# Nanobody design against an HNH nuclease domain-containing protein from Roseobacteraceae

Target sequence: MAQSNEYTTPRWARFKAAIIRRDMGVCQMCGAALVVGRKHHRSAVVDHIRPAVLRPDLFYDPENTRAICKRCHDTDCQRIERRHAGDAEAIARAKSRQHDIGVDGWPL

Starting nanobody (VHH), numbered sequentially like the target: QVKLEESGGGLVQAGGSLRLSCAASGSISSIVLMGWFRQAPGKEREFVADILASSDSTYYADSVKGRFTIYRDNYKNTVYLQMNSLKPEDTAVYYCNAMLKYPPPDYWGQGTQVTVSS

Here is the predicted structure of the unmutated complex.
Amino acid sequence: MAQSNEYTTPRWARFKAAIIRRDMGVCQMCGAALVVGRKHHRSAVVDHIRPAVLRPDLFYDPENTRAICKRCHDTDCQRIERRHAGDAEAIARAKSRQHDIGVDGWPL
Amino acid sequence: QVKLEESGGGLVQAGGSLRLSCAASGSISSIVLMGWFRQAPGKEREFVADILASSDSTYYADSVKGRFTIYRDNYKNTVYLQMNSLKPEDTAVYYCNAMLKYPPPDYWGQGTQVTVSS
Repeated sequence: MAQSNEYTTPRWARFKAAIIRRDMGVCQMCGAALVVGRKHHRSAVVDHIRPAVLRPDLFYDPENTRAICKRCHDTDCQRIERRHAGDAEAIARAKSRQHDIGVDGWPL
Repeated sequence: QVKLEESGGGLVQAGGSLRLSCAASGSISSIVLMGWFRQAPGKEREFVADILASSDSTYYADSVKGRFTIYRDNYKNTVYLQMNSLKPEDTAVYYCNAMLKYPPPDYWGQGTQVTVSS
């Protein structure tokens, strides 16, 4: 669901934790160890490869997710999403070009 | 659209073992997480363990780590909870849960009673 409150639900928290464990607590874009349970630029977020606003049917699809750090999410992923606004498949392709980062989202 | 059937509960002495089973049927391709919760009389339902359907990544409540193992049979769409070194405080109704990738509610089994005598 693309509801703004879904991210605060226990259901989302349970799902997010499972994806972080699947990805071994490592940012899938930059390789940094993820921080859990506090605010930090390496804090874990779950990135929707195809953004939830464009593909709400994939919100809980593990194949449409990856664990990344807050820094990668707020910089590289948001840039990719703005560059390809409204085109979920172009966003997905751009995010995957360096395996886990888009062309615009080169790691530092 | 998903039906969950638990089995394997019963009465066992402390230190004993039981294996719970949860067979999923229906629209099972949508299942993201399966797991177990338990509820003792007069207490709130609590998480026990779950497994991510796509990768078999598992997670356990602290109270059961090292004693319980969750695993699944992908061909039968069945999740198992192997419970070893059982204690009287493990006495509860155990519920299977399936989280689907589509919106709520999640699916629950009817529950199976586990009773551990001292």

The structures and effects described here came from computation, so they are predictions that no measurement has checked.

## CDR2 and CDR3 at the target's arginines

The first mutant combined p.Asp50Trp and p.Tyr59Trp in CDR2 with p.Met99Glu in CDR3. The binder's Asp50 had formed salt bridges with target Arg14 and Arg21, Tyr59 had rested on Arg21, and Met99 had lain against Arg11 and Arg14. The mutant greatly underperformed the starting design in silico and was dropped. It had no reliable binding pose. Losing the salt bridges while adding bulky rings may have been responsible, but no single mutation could be blamed.

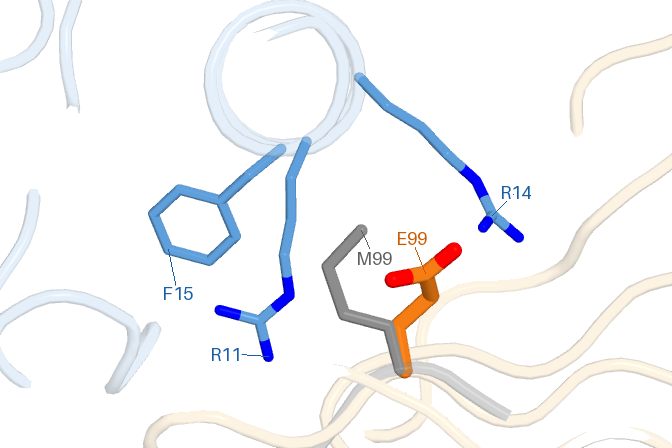
The p.Met99Glu mutation laid onto the parent's pose near target Arg11, Arg14 and Phe15, with the old side chain gray, the new one orange and target residues blue. Dashes in these pictures mark polar contacts in a single prediction; a bond that most other predictions lack is treated as absent in the text.

The mutation p.Pro105Glu replaced a CDR3 proline that had made no lasting contact with the target. Predicted affinity increased greatly, and this mutant became the parent. Glu105 only grazed target Arg11, but its neighbors shifted: Tyr102 met target Asp57, Pro104 met target Tyr60, and a backbone hydrogen bond to Arg11 passed from Leu100 to Pro104. Removing the rigid proline probably let the loop settle better, and a negative charge may have suited the nearby arginine.

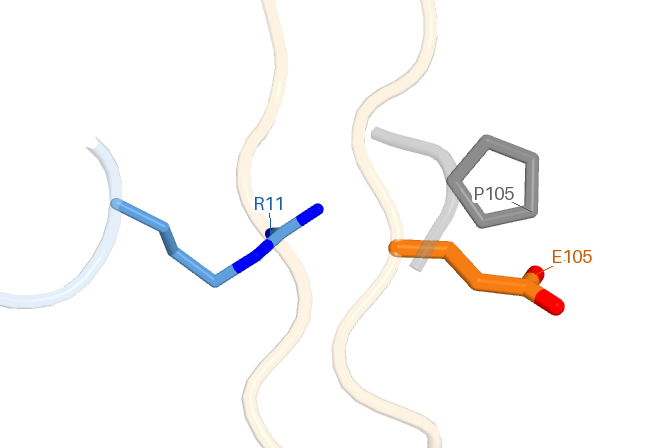
The p.Pro105Glu mutation beside target Arg11.

## CDR3 at the target's loop, and CDR2 at Arg22

In this parent, Lys101 of CDR3 lay against target Tyr60 and Asp61 and formed a salt bridge with the latter. With p.Lys101Leu, the design ranked far lower and was set aside. The model could not place it with confidence. Leucine kept a hydrocarbon surface but lacked the charge, suggesting that the pairing with Asp61 mattered.

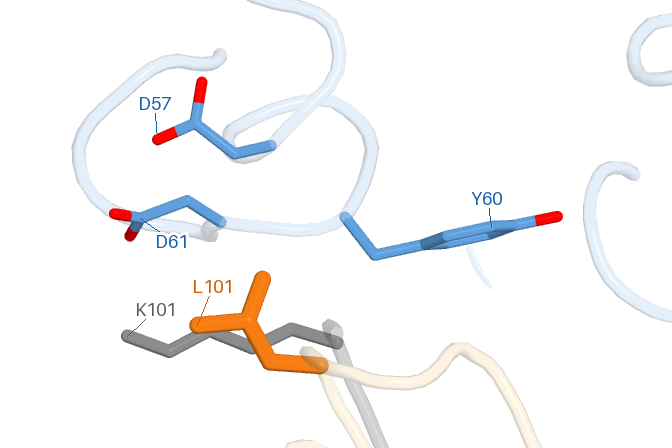
The p.Lys101Leu mutation with target Asp57, Tyr60 and Asp61.

Next came p.Leu52Arg and p.Ser54Glu in CDR2, together with p.Tyr102Arg in CDR3. The original residues had touched target Arg22, Pro62 and Asp57, respectively. Predicted affinity decreased sharply, and the parent was kept. No dependable pose emerged. Arg52 might have been repelled by target Arg22, and Glu54 by the acids flanking target Pro62, though these effects were not separated.

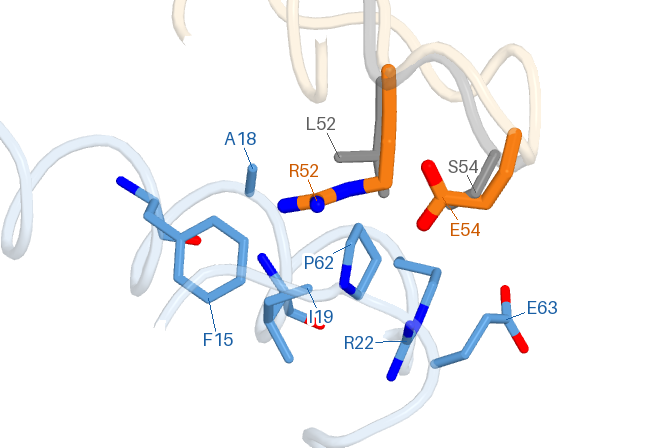
The p.Leu52Arg and p.Ser54Glu mutations overlaid on the parent's pose, near target Phe15, Ala18, Ile19, Arg22, Pro62 and Glu63.

Another mutant carried p.Leu52Gly, p.Tyr102Thr and p.Asp106Ser. These removed the leucine resting on target Arg22, the ring against target Asp57, and a CDR3 acid paired with target Arg11. It ranked far below the parent and was discarded. Its placement was uncertain, plausibly because smaller side chains gave up packing and a salt bridge at once.

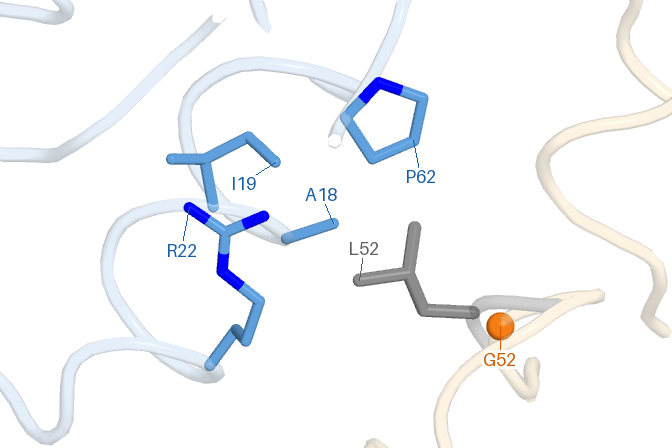
The p.Leu52Gly mutation overlaid on the parent's pose, near target Ala18, Ile19, Arg22 and Pro62.

## The face around target Arg11, Arg14 and Arg21

The single mutation p.Met99Gln altered the CDR3 side chain lying against target Arg11 and Arg14. It underperformed in silico by a wide margin and was not kept. No convincing complex was found. Glutamine is about as long as methionine but polar, so the site appeared to need a hydrophobic group against the arginines' hydrocarbon stems, as the earlier glutamate mutant had also allowed.

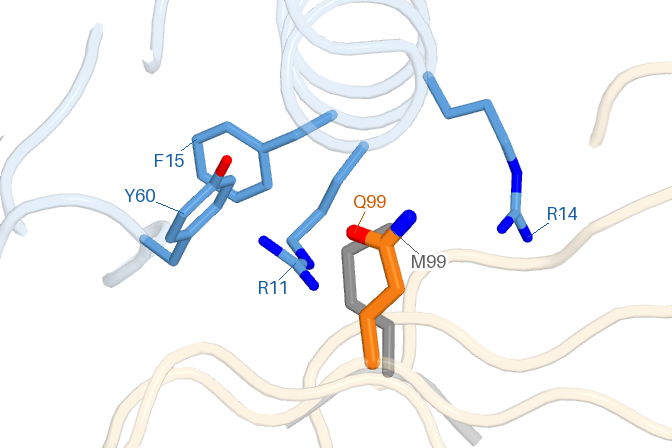
The p.Met99Gln mutation among target Arg11, Arg14, Phe15 and Tyr60.

The combination of p.Asp50Arg, p.Lys101Ser and p.Asp106Gly changed residues that had all formed salt bridges: Asp50 with target Arg14 and Arg21, Lys101 with target Asp61, and Asp106 with target Arg11. Predicted affinity decreased steeply, leaving the parent in place. The pose was unresolved. Besides erasing those pairings, the mutations put a positive charge beside the target's arginines, which probably added repulsion.

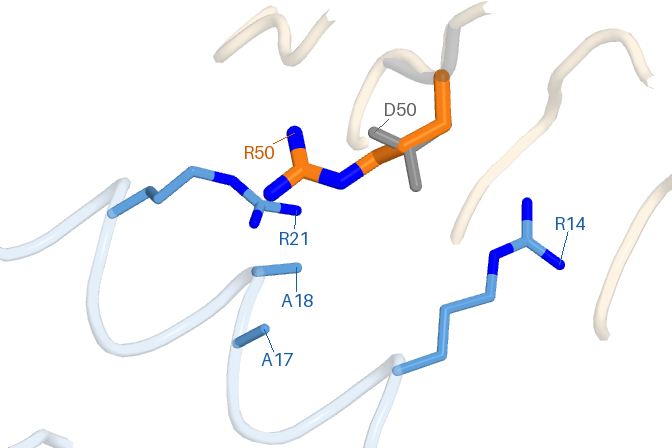
The p.Asp50Arg mutation superimposed on the parent's pose, with target Arg14, Ala17, Ala18 and Arg21.

In CDR1, p.Leu33Lys was tried alongside the CDR2 mutations p.Ser55Asp and p.Tyr59Asn. Leu33 had sat against target Arg14 and Ala18, Ser55 against target Arg22, and Tyr59 against target Arg21. This mutant ranked much lower and was dropped. It lacked a trustworthy pose. A lysine in place of hydrophobic packing beside Arg14 was one plausible cause among the simultaneous changes.

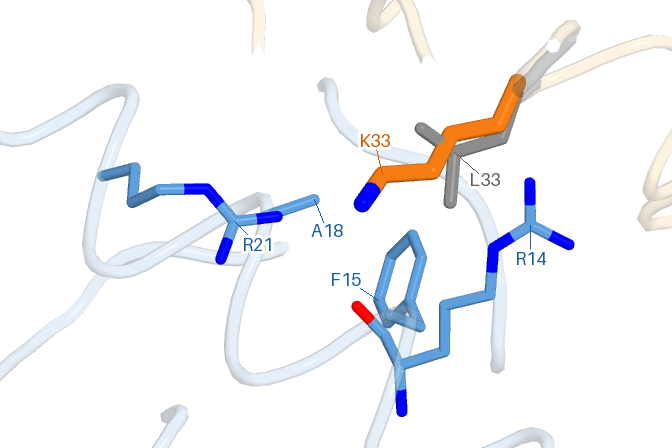
The p.Leu33Lys mutation superimposed on the parent's pose, with target Arg14, Phe15, Ala18 and Arg21.

Within CDR3, p.Lys101Pro, p.Glu105Ala and p.Asp106Glu were made together. Lys101 had contacted target Tyr60 and paired with Asp61, Glu105 had brushed target Arg11, and Asp106 had paired with that arginine. In silico, the mutant badly underperformed the parent, which was retained. No binding mode was well supported. Loss of the lysine might have sufficed, given the leucine result, and proline could also have distorted the loop.

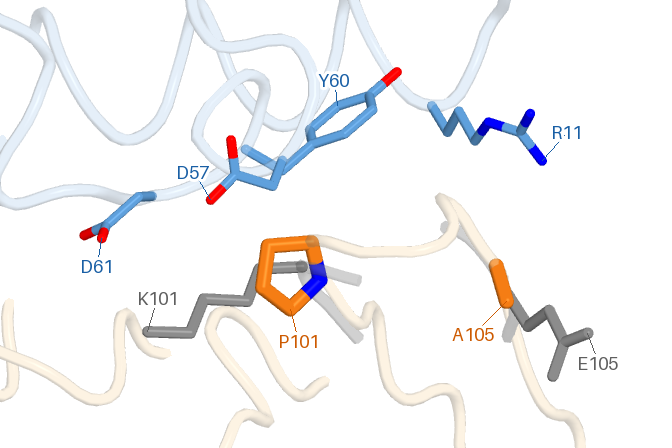
The p.Lys101Pro and p.Glu105Ala mutations with target Arg11, Asp57, Tyr60 and Asp61.

The p.Asp106Glu mutation then appeared with p.Ser57Val and p.Tyr59Ala in CDR2. Ser57 had touched target Arg22, Tyr59 target Arg21, and Asp106 had formed its salt bridge with target Arg11. Predicted affinity increased, and the mutant took over as parent. Val57 lay across both Arg21 and Arg22, Ala59 still touched Arg21, and Glu106 rested on Arg11 while pairing with target Arg14.

The binder's Thr58 also gained a backbone hydrogen bond to Arg21, its Met99 reached target Tyr60, and its Leu52 replaced Leu33 against target Ala18. Trading a large ring for alanine while adding valine may have let CDR2 fit closer to the helix, although no mutation could be credited individually.

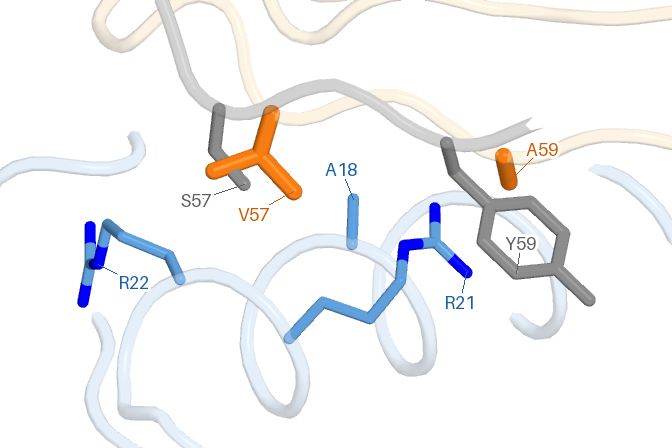
The p.Ser57Val and p.Tyr59Ala mutations beside target Ala18, Arg21 and Arg22.

The mutation p.Asp50Thr put a neutral side chain in place of the acid bridging target Arg14 and Arg21. The design ranked far lower than its parent and went no further. The model found no credible pose. Because this mutation stood alone, it suggested that the negative charge was an anchor, consistent with the tryptophan and arginine mutants.

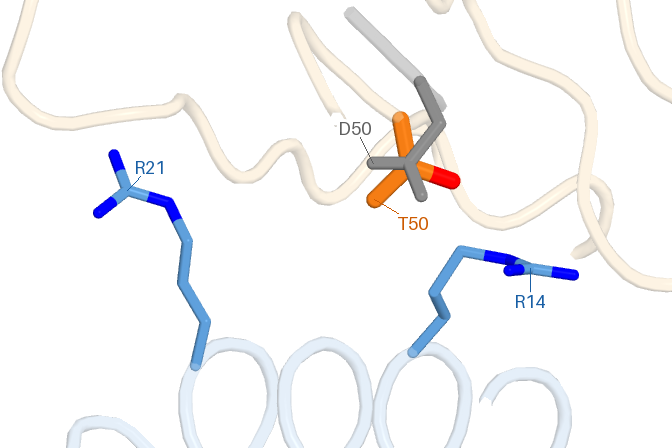
The p.Asp50Thr mutation with target Arg14 and Arg21.

## The CDR3 loop, from target Asp57 to Arg11

With p.Tyr102Phe, the CDR3 ring lying on target Asp57 lost its hydroxyl. Predicted affinity was essentially unchanged, and the parent stayed. Phe102 made the same contact, so the hydroxyl seemed dispensable.

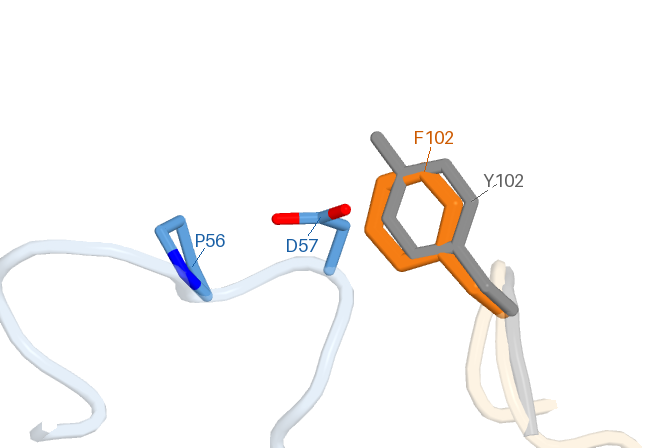
The p.Tyr102Phe mutation next to target Pro56 and Asp57.

The same p.Tyr102Phe mutation was then combined with p.Asp56Gly in CDR2 and the reversion p.Glu106Asp. Tyr102 had touched target Asp57, Asp56 had no persistent partner, and Glu106 had rested on target Arg11 and paired with Arg14. This mutant outperformed the parent in silico and replaced it. Phe102 kept its contact, Gly56 made none, and Asp106 paired with Arg11 again.

Elsewhere, the binder's Leu33 regained target Ala18, Asp50 packed against target Arg14, and Ser55 touched target Arg22, while the contacts newly made by Leu52, Thr58 and Met99 in the parent were lost. These exchanges did not clearly explain the gain. Since p.Tyr102Phe alone had been neutral, a more flexible CDR2 turn or the shorter acid at 106 may have contributed.

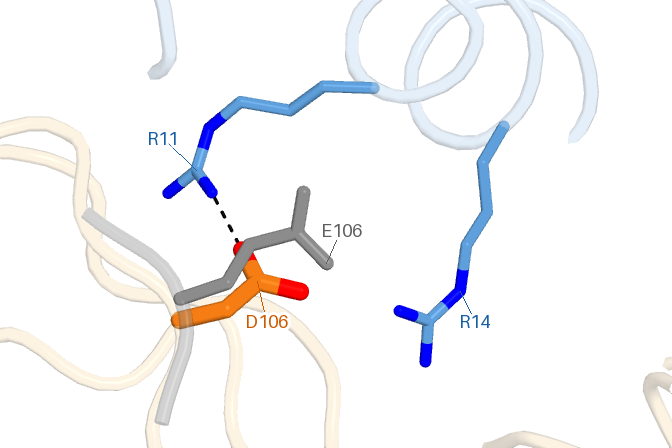
The p.Glu106Asp mutation with target Arg11 and Arg14.

The mutation p.Pro104Tyr enlarged a CDR3 residue that had rested on target Tyr60. The mutant ranked about level with the parent and was not carried forward. Tyr104 touched target Gln3, Glu6, Phe59 and Tyr60, and hydrogen-bonded to Gln3 and the backbone of target Pro56. The binder's Met99 also reached Tyr60. The wider contact brought no evident benefit, perhaps because it was offset by losing proline's rigidity at this position.

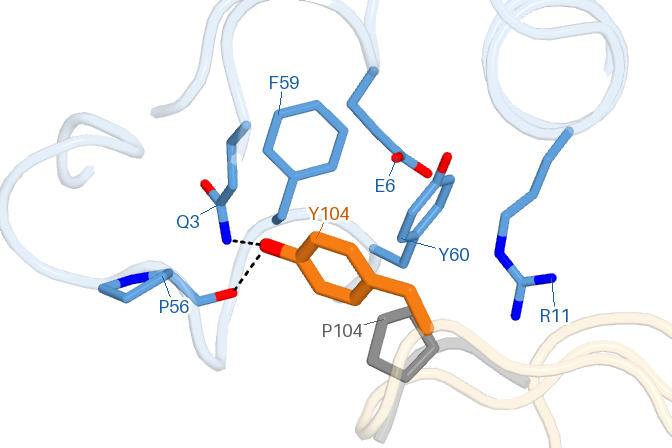
The p.Pro104Tyr mutation among target Gln3, Glu6, Arg11, Pro56, Phe59 and Tyr60.

## CDR3 and CDR1 around target Arg14

An aromatic ring was introduced by p.Met99Phe, where methionine had lain against target Arg11 and Arg14. Predicted affinity increased, making this the new parent. Phe99 kept those contacts and extended to target Phe15 and Tyr60. The binder's Asp106 added a salt bridge to Arg14, while Asp50 lost its packing there but kept its charge pairing. The ring probably filled a hollow lined by aromatic rings and arginine stems, which would also explain why glutamine had fared poorly.

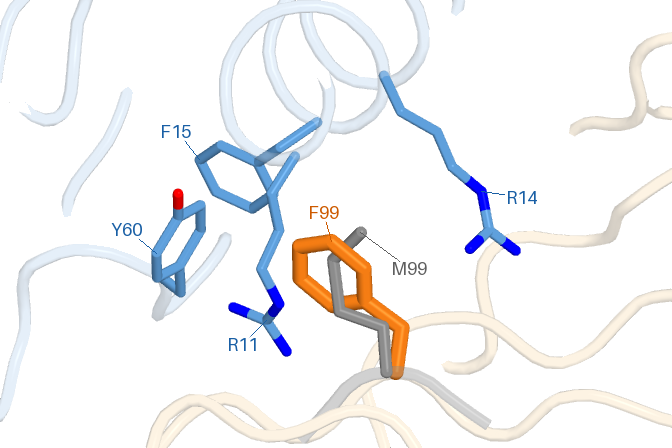
The p.Met99Phe mutation among target Arg11, Arg14, Phe15 and Tyr60.

The mutation p.Leu33Asp placed an acid where the CDR1 leucine had touched target Arg14 and Ala18. The mutant underperformed heavily in silico and was dropped. No pose could be assigned with confidence. Although aspartate could in principle pair with Arg14, this result and the earlier lysine mutant suggested that the site needed nonpolar packing more than either charge.

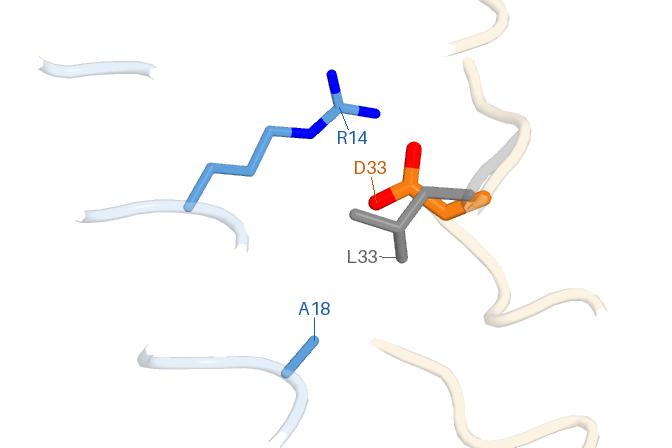
The p.Leu33Asp mutation laid onto the parent's pose beside target Arg14 and Ala18.

## The resulting interface

The best design overall was the p.Met99Phe mutant, which also carried p.Asp56Gly, p.Ser57Val, p.Tyr59Ala, p.Tyr102Phe and p.Pro105Glu. It ranked far higher than the starting nanobody, and its interface was modelled with confidence.

Final sequence: QVKLEESGGGLVQAGGSLRLSCAASGSISSIVLMGWFRQAPGKEREFVADILASSGVTAYADSVKGRFTIYRDNYKNTVYLQMNSLKPEDTAVYYCNAFLKFPPEDYWGQGTQVTVSS

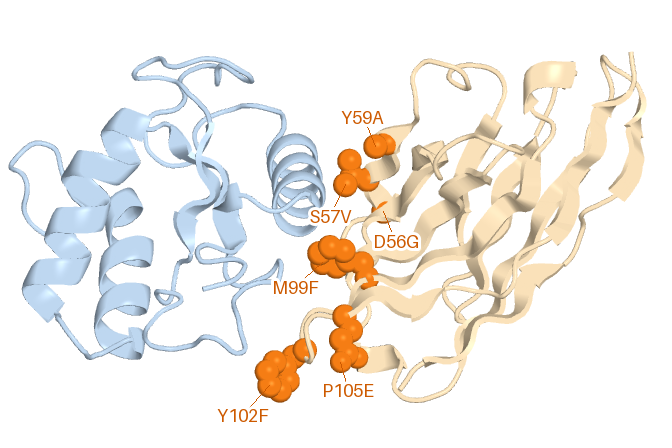
The whole final complex, with the target pale blue, the binder pale orange and side chains that differ from the start as orange spheres.

The predictions favored a binder that met the target's helical arginines with both acids and hydrophobic packing. They supported Asp50 against target Arg14 and Arg21, and Lys101 against Asp61 in the target's loop. Position 106 was acidic in every parent, near target Arg11 and Arg14. Position 99 did best with phenylalanine, reaching target Phe15 and Tyr60, and position 33 with leucine against target Arg14 and Ala18.

In CDR3, the predictions also favored glutamate over proline at 105, and accepted either tyrosine or phenylalanine at 102 and proline or tyrosine at 104. In CDR2, Gly56, Val57 and Ala59 were supported only as parts of combinations. The changes to avoid, on this computed evidence, were removing the charge at 50 or 101 and putting polar or charged side chains at 33 or 99, even where a nearby target arginine seemed to invite an acid.